Designing a minibinder against a Pleomorphomonadaceae response regulator

How do you cover a greasy patch of protein when charged side chains stand all around it? That is the problem on this response regulator from Pleomorphomonadaceae, where exposed valines and leucines sit among arginines. A binder has to keep water off the hydrocarbon while leaving the charges either solvated or paired. All the structures and binding effects described here are inferred by computation, and none has been observed in an experiment.

The target sequence, possibly one domain of the protein: MAAVSYLALDGLRIGLVDDNAYSRRLVRAMLNGFGIRQIVEGATAQDGWDMVVRARPDILLLDWNLPDVDGVALLNRIRTHPSDEIATQYVVFLSAYSGQRQVLTAVRIGANDFIVKPVSPRLLYDRLKRLSTARIGYMRRDGRAVPVLPGQMQVRLPEPPAPARPAPPETGDITYL

The starting binder, a helical design of 63 residues: MDEEDELIEEFKKVLEKHPSSLSSAMQEKLQRFLDGDVDYEEVMKVIPFYELKRLYQDYKRSQ

Structure prediction before any mutation:
């Protein structure tokens, strides 16, 4: 019997920011179908910021166009944050428009993925699964946390120290697991 | 020249290096994307976002 091997996904907390309630319901239904039960929803970039800081989702699904500021502004705020835990938030854009400028901007500012709407359940599942199992390192460049592909850079984090580091370092060290 | 034009030019320079990870067909499709002839929805069928990121990071590292 083929088991639903989606246990890694059902343990995920997903943030979903989209000002269109219909879009949010469609994506939420897909996430529910993957067995994901921890879903935090928002309609504005401020909602997205609040959930990153307070709820700490494993992956943020972020609409490009939001009523207060665009998703680019939110991602820039995240990636330039001095806390490594915030700055390394996994972010996936969901965008109705996919012109060169939007996609290339997403690459430059450090999005983890970019999915063109309408979102297919199979594509969304595959991308969430990839992120949930990937070891994505980050390094700081001019204060911005930039994702580094595995094997792309020879940046070695120090072996985890003895317990009790008082605060996360501000460095761009690659983070394990 | 605004930041969007600079970004497109940076990616055109990436493609000018003829990255070996892209077939000729993939490079042609990326070129059309950079020229504004096709949207990413068409490109993503053959070049996932992950690959665009790798190409850009390789280029920036070489600068």
């Amino acid at each position: 019997m083929a088991a639903v091997s989606y246990l890694a996904l059902d343990g995920l907390r997903i943030g979903l920011v989209d000002d269109n309630a219909y879009s949010r319901r469609l994506v939420r239904a897909m996430l529910n179908g993957f067995g994901i039960r921890q879903i935090v929803e928002g309609a504005t970039a401020q909602d997205g910021w609040d959930m990153v800081v307070r709820a700490r989702p494993d992956i943020l699904l972020l609409d490009w166009n939001l009523p207060d500021v665009d998703g680019v502004a939110l991602l820039n705020r995240i990636r330039t944050h001095p806390s490594d835990e915030i700055a390394t938030q996994y972010v996936v854009f969901l965008s109705a428009y996919s012109g060169q400028r939007q996609v290339l901007t997403a690459v430059r500012i450090g999005a983890n993925d970019f999915i063109v709407k309408p979102v297919s359940p199979r594509l969304l599942y595959d991308r969430l699964k990839r992120l949930s199992t990937a070891r994505i390192g980050y390094m700081r460049r001019d204060g911005r946390a930039v994702p580094v592909l595995p094997g792309q850079m020879q940046v070695r984090l120090p072996e985890p120290p003895a317990p009790a580091r008082p605060a996360p370092p501000e460095t761009g060290d690659i983070t394990y697991l | 020249m605004d930041e969007e034009d600079e970004l497109i030019e940076e990616f055109k320079k990436v493609l000018e290096k003829h990255p070996s990870s892209l077939s000729s067909a993939m490079q042609e499709k990326l070129q059309r994307f950079l020229d504004g002839d096709v949207d990413y929805e068409e490109v993503m069928k053959v070049i996932p976002f992950y690959e665009l990121k790798r190409l850009y990071q390789d280029y920036k590292r070489s600068q």

Each trial mutates the binder and compares it with the reference, the best design up to that point. Mutations are carried forward only when the variant becomes the new reference.

Should p.Leu34Glu/p.Phe49Ser go into affinity maturation? No, predicted binding is far worse, and no reliable pose emerges. Binder Leu34 makes a backbone hydrogen bond to target Gln100, while Phe49, on helix 4, nestles against target Val103, Ala106, Val107 and the stretch from Ala111 to Phe114. Small, polar serine probably cannot fill that space, though the glutamate may share the blame.

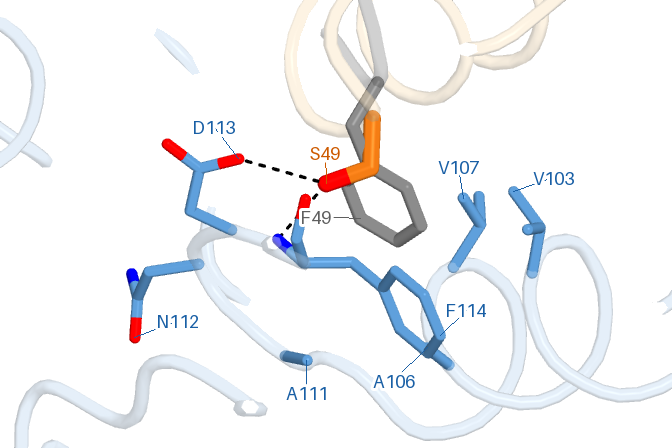
The p.Phe49Ser site with target Val103, Val107 and Phe114, showing the old side chain in gray, the new in orange and target residues in blue. Only one of the repeated predictions is pictured each time, with dashes for its possible hydrogen bonds; the text counts only contacts that most of the models share.

If p.Phe49Asn/p.Gln57Leu were the only difference, would binding stay the same? No, it is predicted to fall sharply, again without a dependable pose. Leucine has no side-chain donor to replace binder Gln57's hydrogen bond to the target Pro147 backbone. Still, the common thread so far is a polar replacement for Phe49, which suggests that its pocket needs hydrophobic bulk.

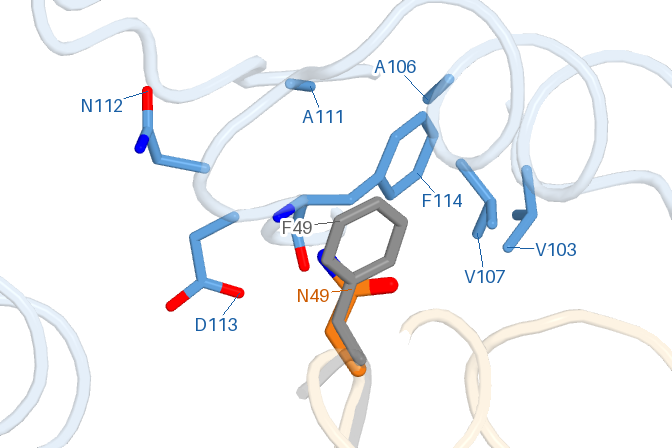
The p.Phe49Asn variant laid onto the earlier pose, beside target Val103, Val107 and Phe114.

Tighter or looser binding after p.Asp39Glu/p.Asp58Asn? Neither, in the prediction. The longer glutamate in the binder's loop adds a hydrogen bond to target Ser98, and Asn58 just grazes target Leu149. These modest additions leave the reference unchanged.

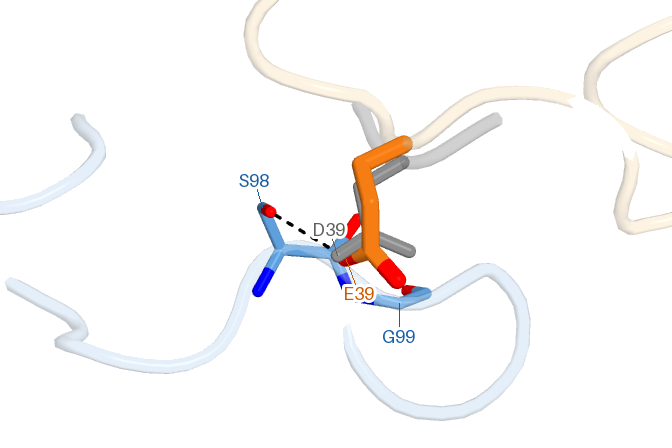
A close-up of p.Asp39Glu with target Ser98 and Gly99.

Would the binder do better or worse after p.Glu6Arg/p.Lys53Ile? Better, by computation, and this becomes the reference. Position 6 has no steady target contact either way. On helix 4, Ile53 rests on target Pro147, giving up lysine's contact with target Val107 and its hydrogen bond to the target Ala111 backbone. Binder Leu52 now reaches target Val107, and binder Lys60 meets target Arg141. Better nonpolar packing is a plausible cause, but the mutations are not separated.

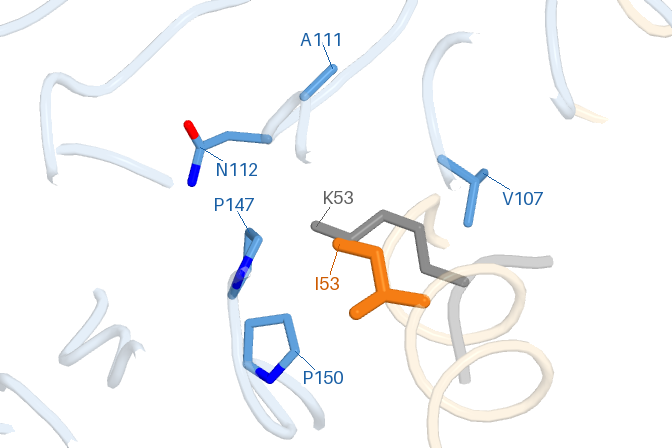
The p.Lys53Ile site among target Val107, Ala111, Asn112 and Pro147.

Is p.Leu34Ile/p.Met44Glu/p.Arg61Met predicted to make the better binder? Yes, and the reference takes up all three. Ile34 keeps the backbone bond to target Gln100. Glu44, on helix 3, trades packing on target Leu123 for a salt bridge with target Arg127. Met61 settles on target Val148, where arginine only brushed target Met139. Both new pairings make chemical sense, although a few contacts vanish elsewhere and no single mutation can claim the gain.

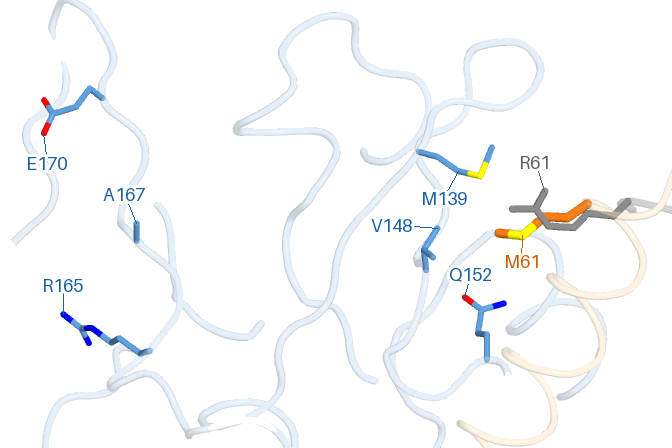
A view of p.Arg61Met with target Met139, Val148 and Gln152.

Does p.Glu3Phe/p.Glu44Pro/p.Lys60Pro deserve a place in affinity maturation? No, it seems to undermine binding severely, leaving no trustworthy modelled pose. The mutations remove the acids that pair with target Arg108 and Arg127, and the lysine lying against target Arg141. Proline also lacks the backbone hydrogen that helices rely on, so the binder's own shape may suffer.

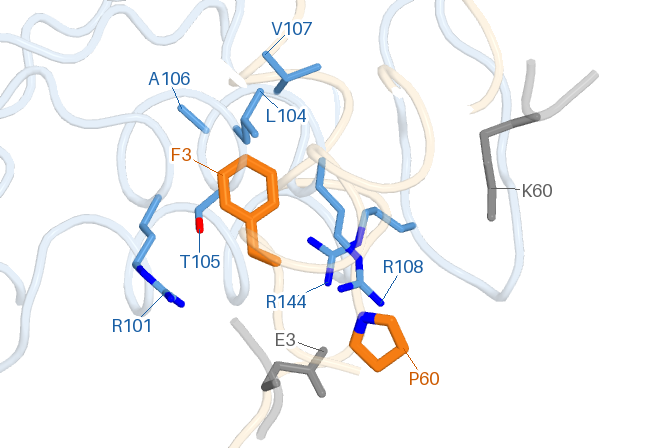
The p.Glu3Phe and p.Lys60Pro sites, with the variant laid onto the earlier pose near target Leu104, Arg108 and Arg144.

With only p.Glu3Asn/p.Phe11Glu/p.Asp39Asn changed, would binding hold steady? No, a large drop is predicted. Asn3 loses the salt bridge to target Arg108, while Asn39 still touches target Ser98. On helix 1, Glu11 occupies phenylalanine's place against target Leu104 and Val107. The contact survives, but pressing a carboxylate onto hydrocarbon strips its water without offering a partner, which probably accounts for much of the cost.

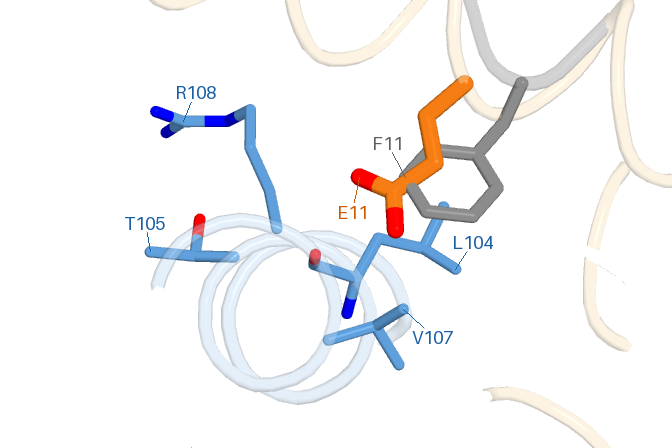
The p.Phe11Glu site facing target Leu104 and Val107.

Does p.Ile53Lys/p.Asp58Leu/p.Met61Arg tighten or loosen binding? It loosens it, in the model. Lys53 regains its old contacts but gives up isoleucine's current packing on target Asn112 and Leu149. Arg61 leaves target Val148 for Gln152, and Leu58 loses aspartate's hydrogen bond to that same glutamine. Since two of these changes are reversions, the result fits a preference for nonpolar residues at binder positions 53 and 61, without proving it.

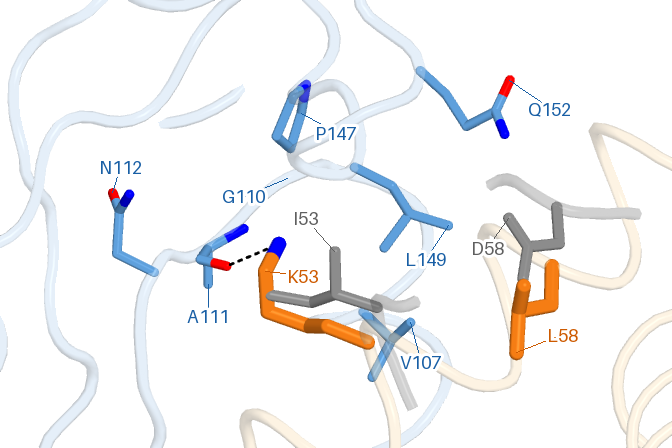
A close-up of p.Ile53Lys and p.Asp58Leu with target Val107, Ala111, Leu149 and Gln152.

Better or worse binding after p.Glu4Asp/p.Ile8Gly? Worse, the prediction says. Asp4 keeps the salt bridge to target Arg101, but Gly8 hardly reaches target Gln100, whereas isoleucine lay against both residues. Binder Asp5 also loses its salt bridge to target Arg101. Glycine is the likelier culprit, as it removes packing and tends to destabilize helices.

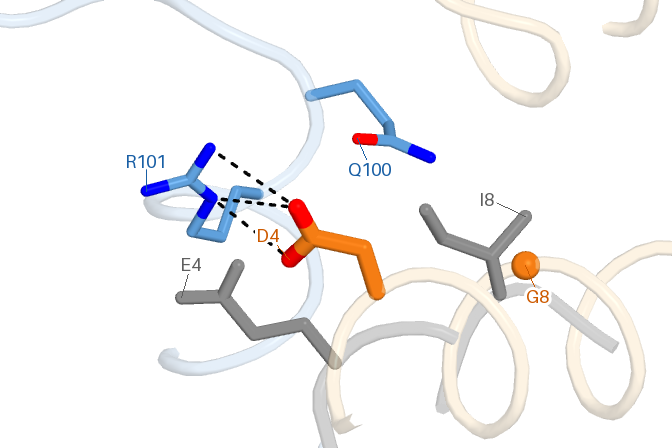
The p.Glu4Asp and p.Ile8Gly sites beside target Gln100 and Arg101.

Is p.Ile8Leu/p.Glu41Asp/p.Leu52Glu expected to improve on the reference? No, it is predicted to be far worse, and it docks differently. Leu8 now touches target Gln100 and Leu104, and Asp41 exchanges a hydrogen bond to target Ser98 for a backbone bond with target Arg127. Glu52 lies on target Met153 instead of Val107. A charge facing that valine may be what disfavors the original pose.

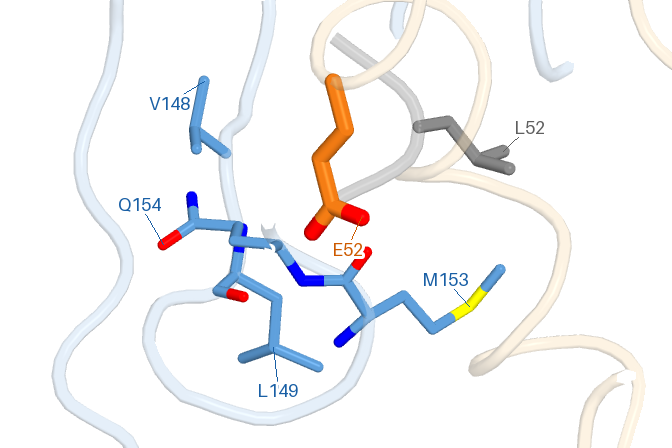
The p.Leu52Glu site near target Leu149 and Met153, with the old binder laid onto the new pose.

Should affinity maturation take up p.Tyr50Asp/p.Arg54Leu? That is optional, since predicted binding is about the same and the reference stands. Asp50 replaces tyrosine's packing on target Arg130 with a salt bridge. Leu54 keeps contact with target Gln152, adds a backbone bond to it and reaches target Leu149. Small losses around target Gln100 and Arg101 may offset these additions.

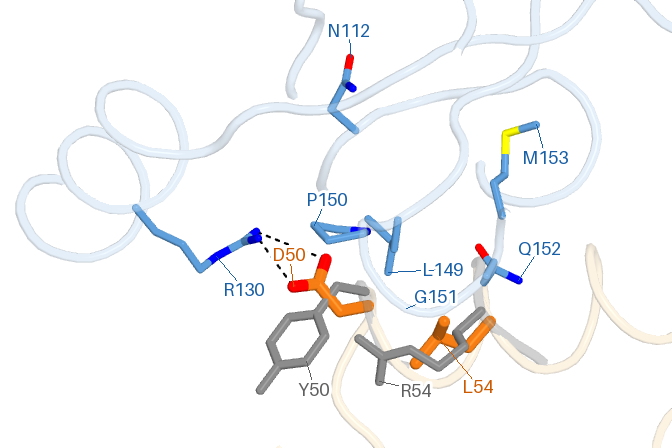
A view of p.Arg54Leu and p.Tyr50Asp with target Arg130, Leu149 and Gln152.

If p.Glu4Tyr/p.Arg54Gln/p.Asp58Gln alone were changed, would binding remain the same? Yes, roughly, by computation, so the reference is kept. Tyr4 leans on target Arg101 without a salt bridge, Gln54 skims target Leu149 and Gln152, and Gln58 touches target Gln152 without aspartate's hydrogen bond. These polar links seem dispensable, perhaps because water competes for them.

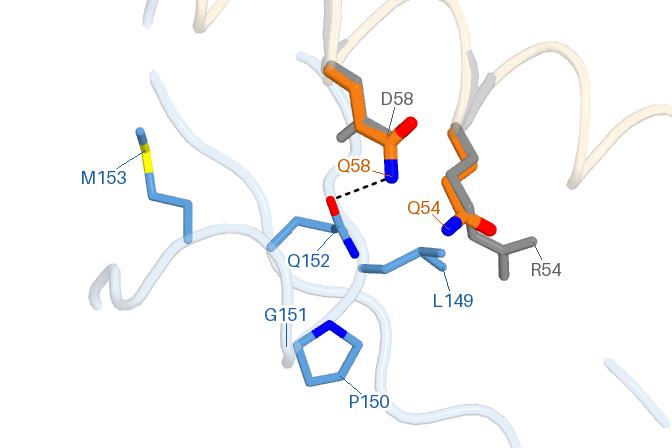
The p.Arg54Gln and p.Asp58Gln sites alongside target Leu149 and Gln152.

Is binding tighter or looser with p.Leu7Ala/p.Glu41Thr? It is predicted to be tighter, making this the new reference. Ala7 touches target Leu104, Thr105 and Arg108 just as leucine did, and Thr41 swaps a hydrogen bond to target Ser98 for packing on target Val116. Binder Glu3 gains a hydrogen bond to target Asn76, while binder Arg6 approaches target Arg108 despite their like charges. Alanine may let helix 1 sit closer, though threonine could equally explain the gain.

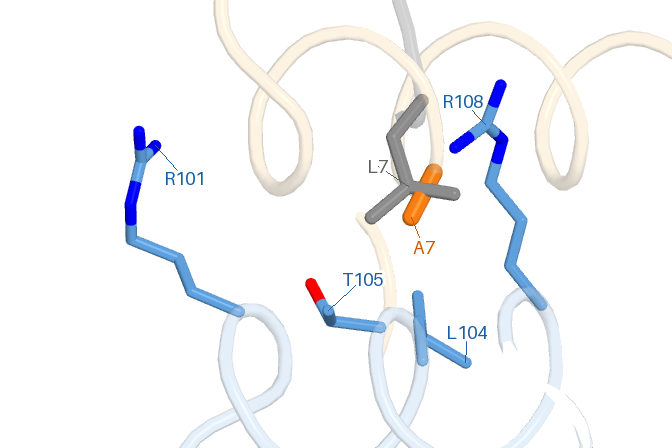
The p.Leu7Ala site against target Leu104, Thr105 and Arg108.

Would p.Ile8Val/p.Glu44Ser bind better or worse? Neither; the prediction is similar, and the reference stays. Val8 lets go of target Gln100 but holds on to target Arg101, and Ser44 has no steady contact. The salt bridge from binder Glu44 to target Arg127 therefore looks less important than its tidy chemistry suggests.

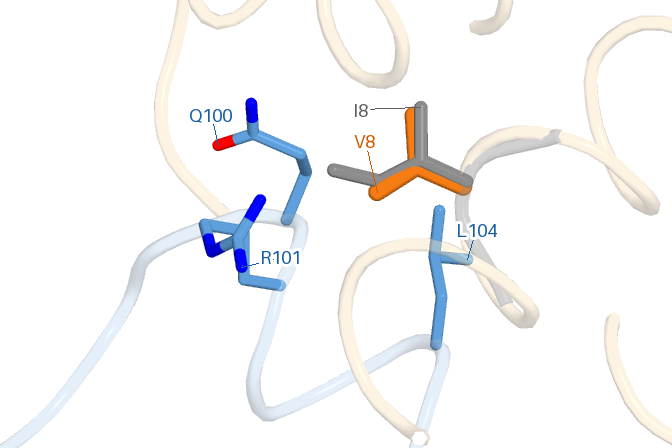
A close-up of p.Ile8Val with target Gln100, Arg101 and Leu104.

Is the p.Ile34Leu/p.Glu44Asp/p.Lys60Leu variant predicted to be the better binder? No, it is predicted worse. Each new residue keeps its predecessor's target partners: Leu34 brushes Gln100 and Leu104, Asp44 pairs with Arg127, and Leu60 lies on Arg141. Elsewhere, binder Gln57 loses a hydrogen bond to target Arg141, but the contacts offer no clear explanation.

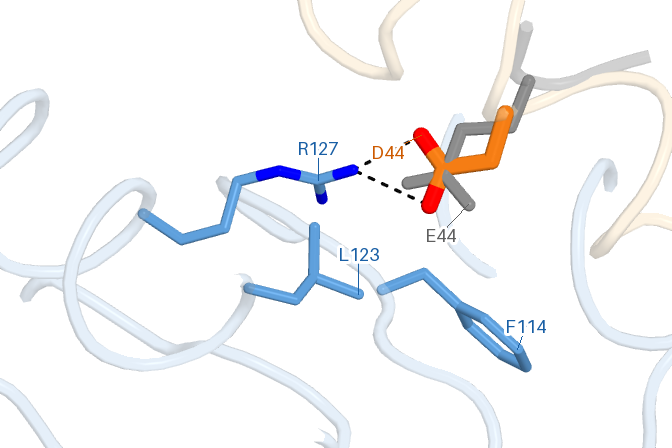
The p.Glu44Asp site with target Phe114, Leu123 and Arg127.

Is p.Glu4Lys/p.Tyr50Thr one for affinity maturation? It is optional, with predicted binding about level and no change of reference. Lys4 still lies against target Arg101 after the charge reversal, and binder Asp2 picks up a salt bridge there, possibly compensating. Thr50 only skims target Arg130 and Leu149, another sign that the tyrosine ring is expendable.

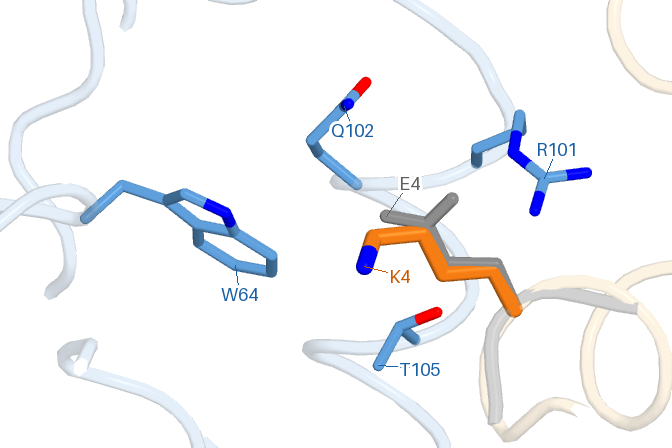
A view of p.Glu4Lys near target Arg101, Gln102 and Thr105.

Would binding stay put if p.Glu10Asp/p.Asp58Asn/p.Lys60Met were the sole difference? Yes, approximately, in the model, and the reference is retained. Asp10 preserves the salt bridge to target Arg108, Asn58 loses the hydrogen bond to target Gln152, and Met60 keeps its contact with target Arg141 and adds a backbone bond. Binder Gln57's bond to that arginine disappears here too, so its loss need not be costly.

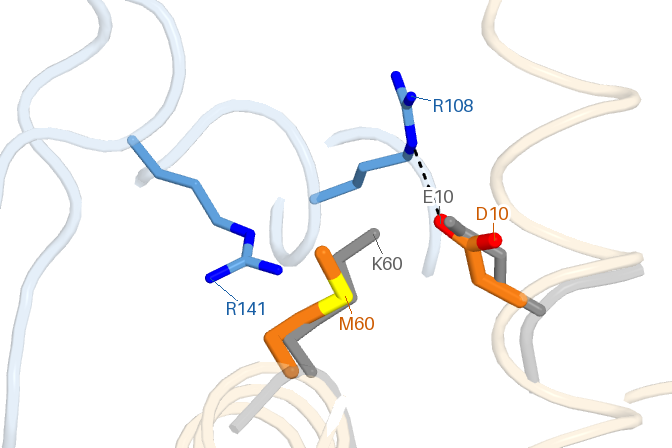
The p.Lys60Met and p.Glu10Asp sites with target Arg141 and Arg108.

Tighter or looser after p.Ile34Leu/p.Arg54Pro? Looser, by prediction. Leu34 makes the same faint contacts as isoleucine. Pro54 still touches target Leu149 but loses arginine's packing and backbone bond with target Gln152, and it may distort helix 4. Leucine and glutamine were tolerated there, which casts suspicion on proline. However, both variants that restore Leu34 fare worse, so that mutation may contribute.

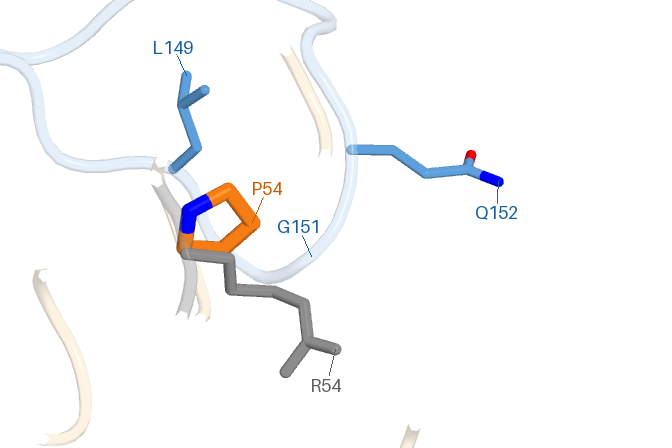
The p.Arg54Pro site beside target Leu149, Gly151 and Gln152.

The best design overall carries p.Glu6Arg/p.Leu7Ala/p.Leu34Ile/p.Glu41Thr/p.Met44Glu/p.Lys53Ile/p.Arg61Met. It is predicted to bind far better than the start, with a confidently modelled interface.

Its sequence: MDEEDRAIEEFKKVLEKHPSSLSSAMQEKLQRFIDGDVDYTEVEKVIPFYELIRLYQDYKMSQ

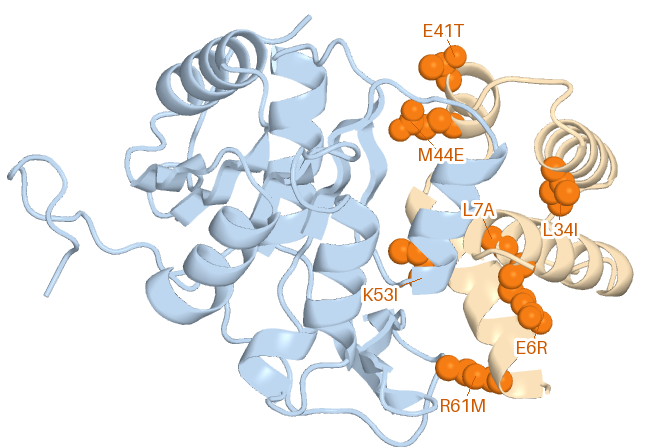
The whole final complex, with the target in pale blue, the binder in pale orange and side chains that differ from the start as orange spheres.

So what does this target want? The predictions favor a hydrophobic center: binder Phe49 in the pocket bounded by target Val103, Val107 and Phe114, with binder Phe11 and Leu52 covering target Val107 and binder Phe33 and Tyr40, never varied, packing nearby. They also favor nonpolar Ile53 and Met61 along the target's Pro147 to Met153 stretch, a small residue at binder position 7, and Thr41 against target Val116. Isoleucine looks preferable at binder position 34, and isoleucine or valine suits position 8. These preferences all come from combined mutations, so each is tentative.

The rim looks more forgiving. Binder acids complement the target's arginines, but positions 4, 44, 50, 54 and 58 accept varied chemistry with little predicted change. The things to avoid are polar or charged replacements at binder positions 11, 49 and 52, and proline or glycine within the binding helices.